# Stepwise mutation of an antibody Fv against ATP synthase subunit epsilon

The target is F0F1 ATP synthase subunit epsilon from Bdellovibrionales.

Target sequence (residues cited without a prefix): MQLSLISPDKLVFNNKAVSSIAVVSTEGCLQVLKGHAPLLTTLGKGALKFYDINKKAFSSYFVEGGYLEVSPQGNVLILAETLKD

Starting Fv (heavy chain H:, light chain L:, each numbered sequentially): VH: EVQLQESGPSLVKPSQTLSLTCSVTGDSVSSDYWSWIRKFPGNKLEYMGYIDNEGETSYHPSLKSRISITRDTSKNQHYLQLSSVTTEDTATYYCANNFTGYWGEGTLVTVSA VL: DIVLTQSPATLSVTPGDSVSLSCRASQSVDNYLHWYQQKSHESPRLLIKYAKYRASGIPSRFSGSGSGTDFTLSINSVETEDFGMYFCQQSYNDPYTFGGGTKLEIK

Here is the predicted structure of the unmutated complex.
């Protein structure tokens, strides 16, 4: 599955190949894996973690606010209001 | 506020290398995607390529043998080089911050003998 | 390459009209479709990112919809400053591509 991460003032990356995504939504902790149903939710305050397939490593960001969308194709879009490494 | 400004020659002869500079203020060239787009006569836009926040590049396949996008983080600039130009490379060239909507003013480059 | 076909090529309207501009992709681009405006003697500016999210500072009269292959930019009550060129752009597959544009002009 692919992940795109956008902050208010820049594109952090587009279409990064990932195998798992963990994030804090306003309704609790959320994990997105391949085959996840379409979803639109709001983000809370916490870690965004994902496994980068090409780097074979986890990456992490701190996110506060914004949106997460899982498309019908299973691609994930995160529009973060606050984003920190 | 991010600001971008293209600079370089407005006239280039066929077979020469077109070299343009994009100067960036208000953001770091090492922290974002930076791209080059050109607009041909007749309002056709072509996405030439980009350099990402890790310094990796992606180029339009039709340009891949002739194009180079590089950066200098100490000067906060990124660069376009397009070799072996022809009159068909005559266009307005823009540098842009990808997907945030900040574009330079554009610079017209004419390729003429 | 993914071809984006914009229609109509030209749209003539009176200020106050509401309009829709179409962008059709030759294959699915999911929601990776963006809309730009370019006025005469100005640089392009981003209006809508990822099909439906307005860029910072864009008036609410602009909205986007669609996914997959069919996308629409809507302008509710066109203002005189809205006349110019409109382009769609996809970032789903390399190379990224633009549509041919729609010219919005005063009737």
């Amino acid at each position: 599955m692919q992940l795109s991460l956008i902050s208010p003032d820049k594109l952090v990356f587009n279409n990064k190949a990932v195998s798992s995504i963990a994030v804090v939504s306003t309704e609790g902790c959320l994990q997105v894996l391949k085959g996840h149903a379409p979803l639109l939710t709001t983000l809370g305050k916490g870690a965004l973690k994902f496994y980068d397939i090409n780097k074979k490593a986890f990456s992490s960001y701190f996110v506060e606010g914004g949106y997460l969308e899982v498309s019908p194709q299973g691609n994930v879009l995160i529009l973060a209001e606050t984003l920190k490494d | 506020e991010v600001q971008l400004q293209e600079s370089g020659p407005s006239l280039v002869k066929p077979s020469q290398t077109l070299s343009l500079t994009c100067s960036v203020t208000g953001d770091s060239v090492s922290s974002d995607y930076w791209s080059w787009i050109r607009k041909f006569p007749g309002n056709k836009l072509e996405y030439m390529g980009y350099i990402d926040n890790e310094g990796e590049t992606s180029y339009h396949p039709s340009l891949k043998s002739r194009i180079s996008i590089t950066r200098d983080t100490s000067k906060n600039q990124h660069y376009l080089q397009l070799s072996s130009v022809t009159t068909e490379d005559t266009a307005t060239y823009y540098c842009a911050n990808n997907f945030t909507g900040y574009w330079g003013e554009g610079t017209l480059v004419t390729v003429s003998a | 390459d993914i071809v984006l076909t914009q229609s109509p090529a030209t749209l003539s309207v009176t200020p106050g009209d509401s309009v829709s501009l179409s962008c059709r992709a030759s294959q699915s681009v999911d929601n990776y479709l963006h809309w730009y405006q370019q006025k005469s003697h100005e640089s392009p500016r981003l209006l809508i990112k990822y099909a439906k999210y307005r860029a910072s500072g864009i008036p609410s009269r602009f909205s986007g919809s669609g996914s997959g292959t069919d996308f629409t930019l809507s302008i509710n009550s066109v203002e005189t400053e809205d006349f110019g060129m409109y382009f769609c752009q996809q970032s789903y597959n390399d190379p990224y591509t633009f549509g041919g544009g729609t010219k919005l002009e005063i009737k």

All structures and binding outcomes described here are computed predictions, not measurements.

## Step 1. H:N98F

H:N98F ranks lower than the starting design, which remains the running best. The original asparagine, in CDR-H3, only grazes target L11. A phenyl ring may be too bulky here, but the variant cannot be placed reliably on the target, so the cause is uncertain.

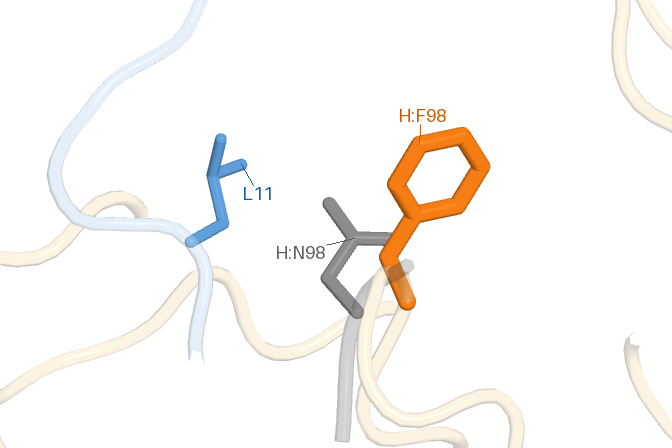
H:N98F beside target L11, with the old side chain in gray, the new one in orange and the target in blue. Dashes in these pictures mark polar contacts in a single prediction; some don't hold up in repeat predictions, and the text doesn't count them.

## Step 2. H:N53F/L:D30Y

The double mutation H:N53F/L:D30Y is predicted to be strongly deleterious and is dropped. H:N53 in CDR-H2 makes marginal contact with V12, whereas L:D30 in CDR-L1 hydrogen-bonds to S71 and N75 and rests against Q73. A large ring could disrupt that polar cluster, although the variant has no dependable model and the two effects cannot be separated.

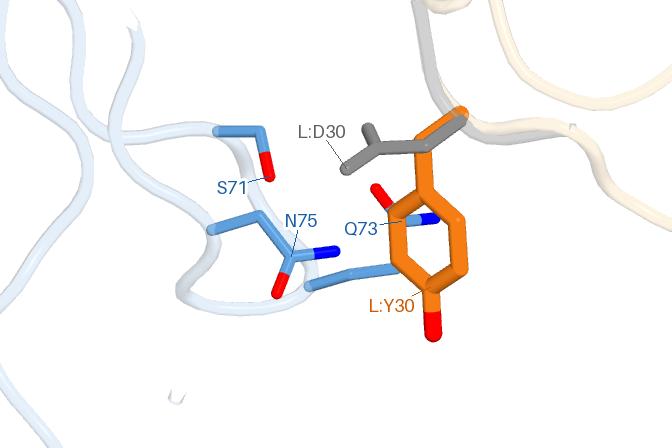
L:D30Y overlaid on the earlier design's pose, near target S71, Q73 and N75.

## Step 3. L:S91H/L:Y96H

With L:S91H/L:Y96H, predicted affinity is lower, and the starting design stays. In CDR-L3, the L:S91 backbone hydrogen-bonds to N14 and N15, and L:Y96 also bonds to N14. The histidines may disturb the fit around these asparagines, but their contacts are unresolved.

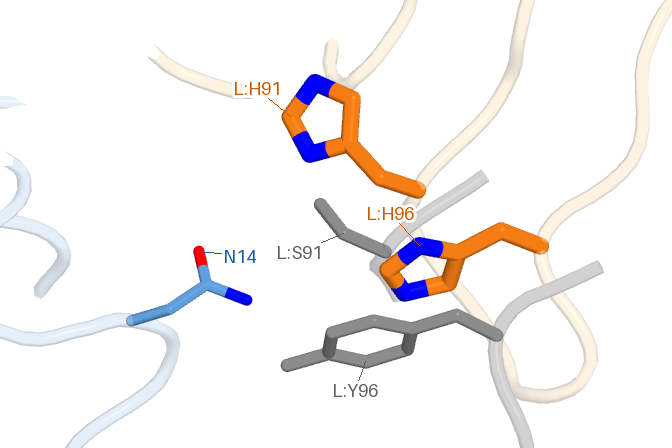
L:S91H/L:Y96H around target N14.

## Step 4. L:Y32R

L:Y32R ranks far higher and becomes the running best. The CDR-L1 tyrosine hydrogen-bonds to S4 and N15 and lies against N14 and N15. Arginine gives up that packing but keeps the bonds and adds one to the backbone of V76, while L:Y92 gains a bond to Q73. The long, flexible side chain, tipped with hydrogen-bond donors, probably bridges these target strands better than a rigid ring.

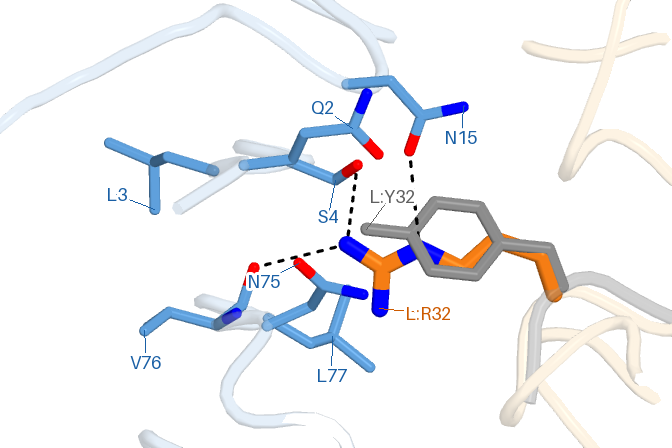
L:Y32R among target residues including S4, N15 and V76.

## Step 5. H:Y33I/L:Y92D

H:Y33I/L:Y92D is computed to be unfavorable and is not kept. In the running best, H:Y33 of CDR-H1 covers L11, V12 and F13 and hydrogen-bonds to the N14 backbone, while isoleucine reaches only L11. Aspartate in CDR-L3 loses the bonds that L:Y92 makes to N15 and Q73, and a bond from H:N53 to the V12 backbone also disappears. Either mutation could account for the decline.

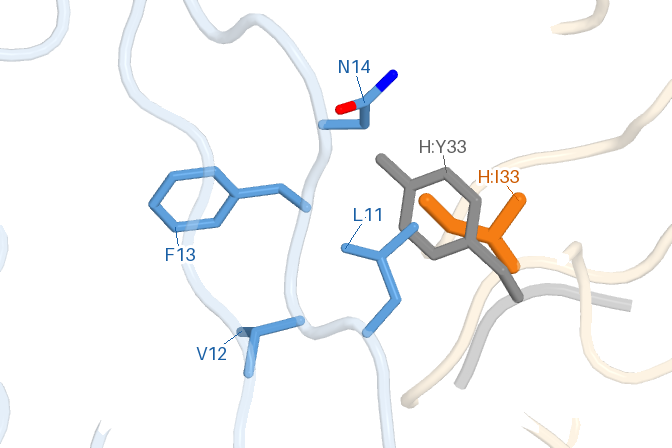
H:Y33I beside target L11, V12, F13 and N14.

## Step 6. H:Y33F

H:Y33F is predicted to be neutral, leaving the running best unchanged. Like isoleucine, phenylalanine retains only the L11 contact, so the tyrosine's other interactions appear dispensable. This suggests that the decline in step 5 stems from L:Y92D or from removing the aromatic ring.

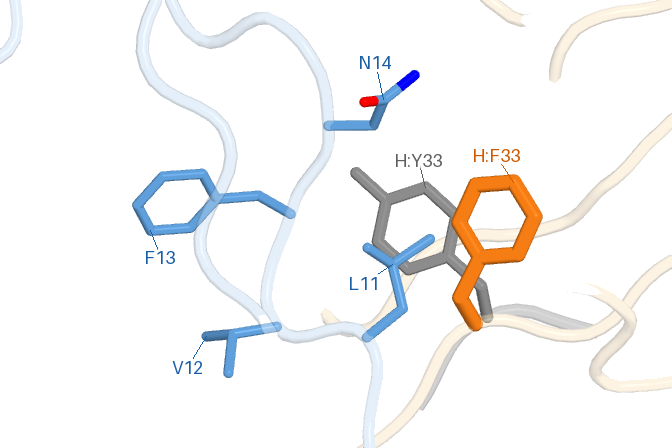
H:Y33F alongside target L11 to N14.

## Step 7. H:D32N/H:F99I

The H:D32N/H:F99I variant is expected to be a much stronger binder, and both mutations are carried forward. In CDR-H1, H:D32 simply lies against K10, whereas asparagine also hydrogen-bonds to the backbone of D9 and L11. Unlike a carboxylate, its amide can donate to backbone carbonyls.

In CDR-H3, H:F99 sits against L11, but isoleucine only skims I6 and L11. Elsewhere, H:D27 gains a salt bridge to K10 and L:K49 meets L79. The backbone bonds are a plausible source of the gain, though neither mutation is tested alone.

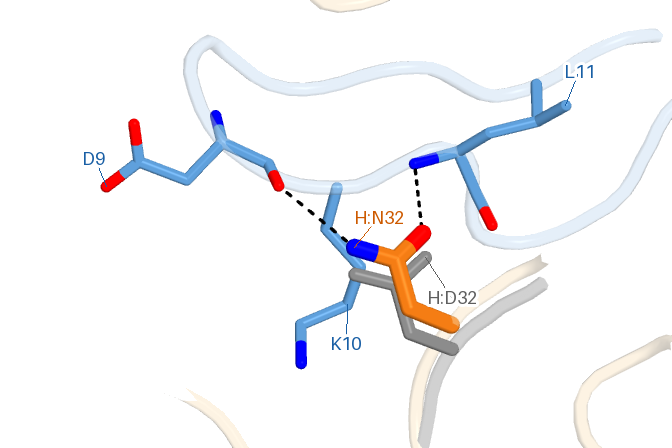
H:D32N next to target D9, K10 and L11.

## Step 8. L:D30R

Predicted affinity is far lower for L:D30R, which is rejected. The short acid that bonds to S71 and N75 becomes a long cation, and no reliable binding mode emerges. Size, charge or both may be incompatible with this site.

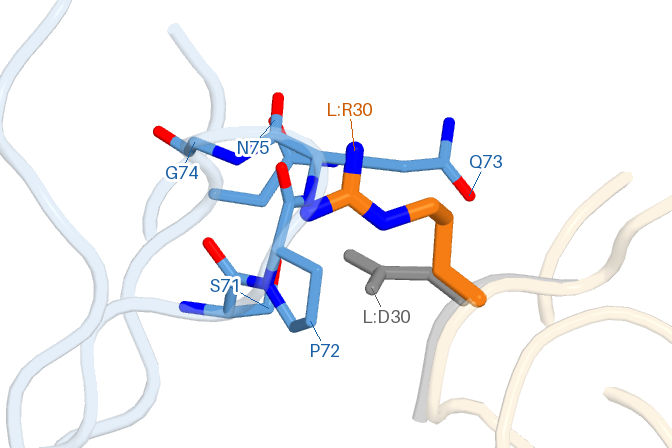
L:D30R superposed on the earlier design's pose, with target S71 to N75.

## Step 9. H:Y33F/H:N53L/L:R32Y

H:Y33F/H:N53L/L:R32Y ranks far lower than the running best and is discarded. Each mutation removes a hydrogen bond to the target backbone, at N14, V12 and V76 respectively. Closer packing by H:L53 on V12, L:Y32 on S4, N14 and N15, and H:I99 on L11 does not compensate. Because H:Y33F is neutral in step 6 and L:R32Y undoes step 4, the reversion is a likely cause, with H:N53L possibly contributing.

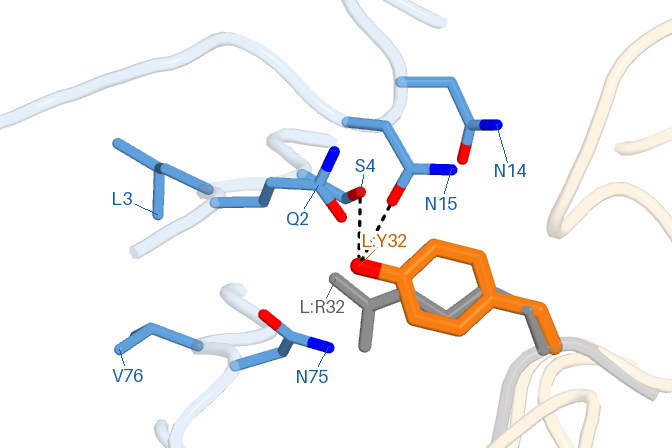
L:R32Y with target residues including S4, N14, N15 and V76.

## Step 10. H:Y102I

H:Y102I is predicted to be deleterious, so tyrosine is retained. This CDR-H3 residue both leans on and hydrogen-bonds to D9, in a target loop. Isoleucine preserves only the packing, which suggests that the acidic residue is better served by a polar partner.

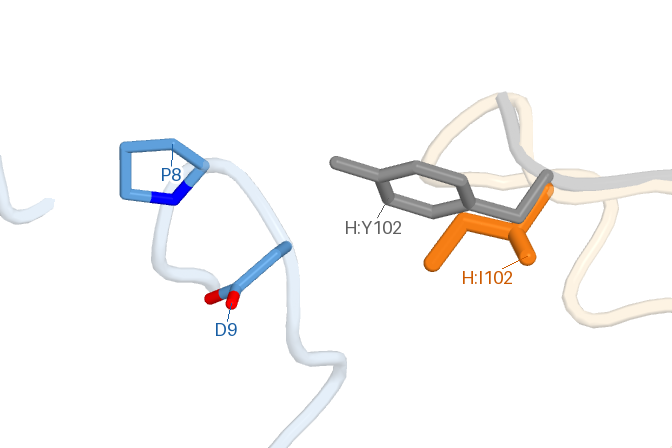
H:Y102I near target P8 and D9.

## Step 11. L:D30E

L:D30E is computed to be highly unfavorable and is not adopted. Glutamate keeps the charge, the bonds to S71 and N75, and the Q73 contact. However, L:R32 loses its bond to the V76 backbone, L:S28 its bond to Q73, and H:T100 its contact with I6, while L:Y50 newly meets L79. The extra methylene may shift the surrounding interface, implying that length matters here even when charge is conserved.

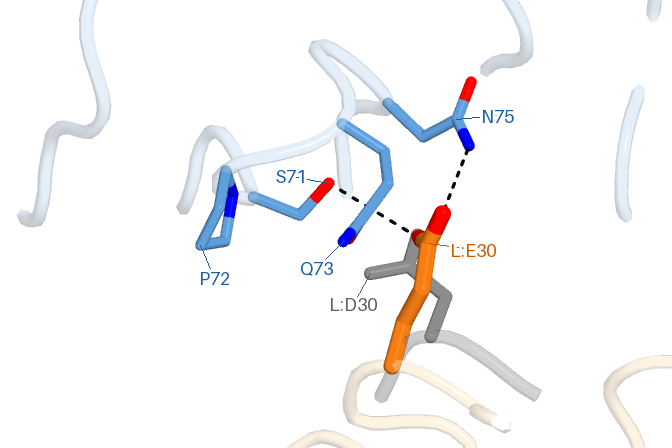
L:D30E beside target S71, P72, Q73 and N75.

## Step 12. H:Y102F/L:Y53D

H:Y102F/L:Y53D is expected to be a much weaker binder, and the running best stands. H:Y102F deletes the hydroxyl available to D9. In CDR-L2, L:Y53 hydrogen-bonds to E69 and covers L77 and L79, so aspartate would bring a negative charge next to an acid and a hydrophobic patch. Both changes could hurt, but the modelled complex is too uncertain to confirm either explanation.

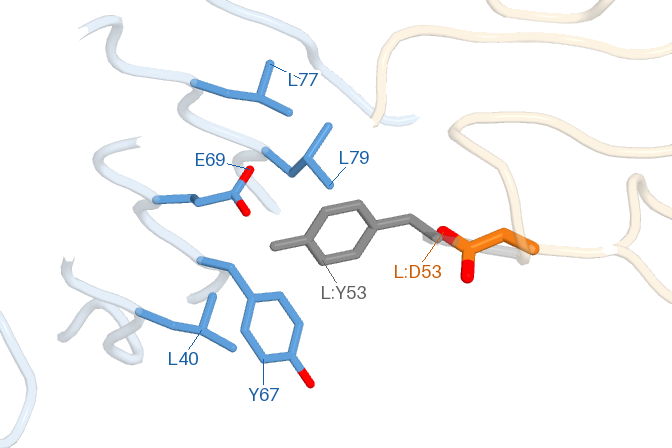
L:Y53D with target residues including E69, L77 and L79.

## Step 13. H:Y33F/H:T100N/L:Y92G

H:Y33F/H:T100N/L:Y92G is predicted to be beneficial and becomes the running best. In CDR-H3, H:T100 nestles against I6, D9, K10 and L11. Asparagine keeps most of this packing and adds hydrogen bonds to the backbone of S7, P8 and L11. H:F33 again contacts only L11, and L:G92 preserves the main-chain bond to N15, which needs no side chain.

Elsewhere, H:I99 meets L11, L:Y50 meets S4 and L:S91 adds a bond to N14, while L:K49 leaves L79. The new amide offers a likely explanation, but its contribution is not isolated.

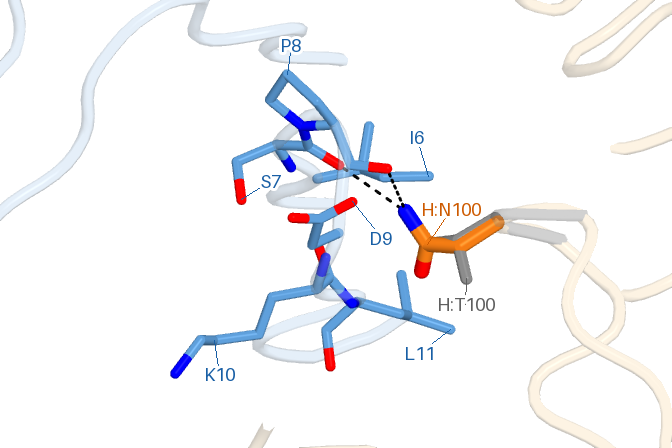
H:T100N along target I6 to L11.

## Step 14. H:N53R/L:G92Q/L:Y96H

H:N53R/L:G92Q/L:Y96H ranks about level with the running best and is not carried forward. H:R53 trades the bond to the V12 backbone for packing there and a salt bridge to D85. L:Q92 adds a hydrogen bond to Q2, L:H96 maintains the one to N14, and H:F33 gains contact with N14. These gains may be offset by the loss of the H:Y102 bond to D9 and of the contacts of H:I99 with L11 and L:Y50 with S4.

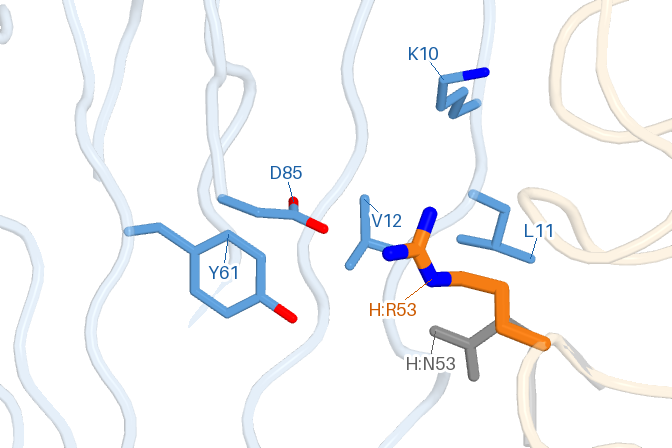
H:N53R near target residues including V12 and D85.

## Step 15. H:Y102W/L:Y50F/L:Y53R

For H:Y102W/L:Y50F/L:Y53R, predicted affinity is much lower, and all three tyrosines stay. They hydrogen-bond to D9, N14 and E69 respectively, and the CDR-L2 pair also covers S4, I6, L77 and L79. Arginine could in principle pair with E69, but may replace a ring poorly against the leucines. Without a trustworthy model of the complex, the loss cannot be assigned.

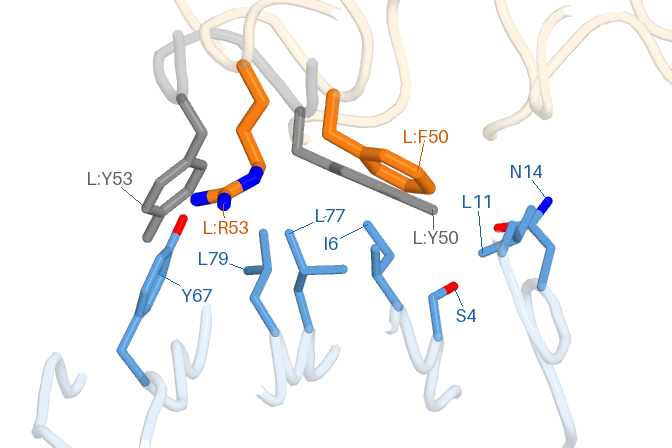
L:Y50F/L:Y53R with target residues including I6, N14, L77 and L79.

## Step 16. H:Y102R/L:D30K

H:Y102R/L:D30K ranks far lower and is set aside. It replaces the residues that bond to D9 and to S71 and N75, and the variant's placement is undetermined. The result fits the poor showing of other large side chains at L:D30, although H:Y102R may also contribute.

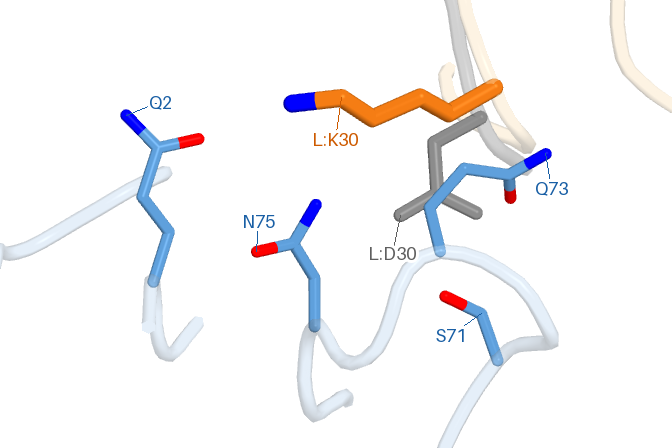
L:D30K overlaid on the earlier design's pose, near target Q2, S71, Q73 and N75.

## Final design and target preferences

The overall best design comes from step 13 and carries H:D32N/H:Y33F/H:F99I/H:T100N/L:Y32R/L:Y92G. It ranks far higher than the start, and its interface is predicted with confidence.

Final sequence: VH: EVQLQESGPSLVKPSQTLSLTCSVTGDSVSSNFWSWIRKFPGNKLEYMGYIDNEGETSYHPSLKSRISITRDTSKNQHYLQLSSVTTEDTATYYCANNINGYWGEGTLVTVSA VL: DIVLTQSPATLSVTPGDSVSLSCRASQSVDNRLHWYQQKSHESPRLLIKYAKYRASGIPSRFSGSGSGTDFTLSINSVETEDFGMYFCQQSGNDPYTFGGGTKLEIK

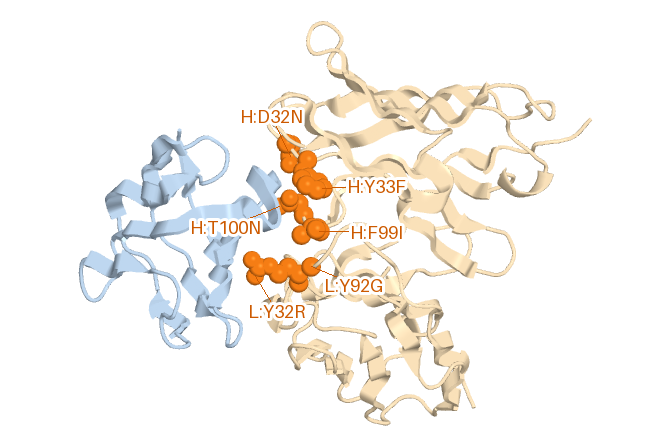
The final complex, with the target in pale blue, the binder in pale orange and side chains that differ from the start as orange spheres.

The predictions favor side chains that hydrogen-bond to the target backbone. Arginine at L:32, reaching V76, has the clearest support. Asparagines at H:32 and H:100 engage the S7 to L11 segment, although both arrive alongside other mutations. The modelled interface also relies on a short aspartate at L:30 for S71 and N75, and on a tyrosine at H:102 for D9. Tyrosines at L:50 and L:53 combine polar bonds with coverage of I6, L77 and L79, and appear worth keeping, though they are changed only in combination.

H:33 accepts phenylalanine, and L:92 accommodates glycine with its backbone bond intact. The predictions disfavor longer or bulkier residues at L:30, even glutamate, as well as phenylalanine at H:98 and isoleucine at H:102. An acid at L:53, facing E69, is probably also best avoided.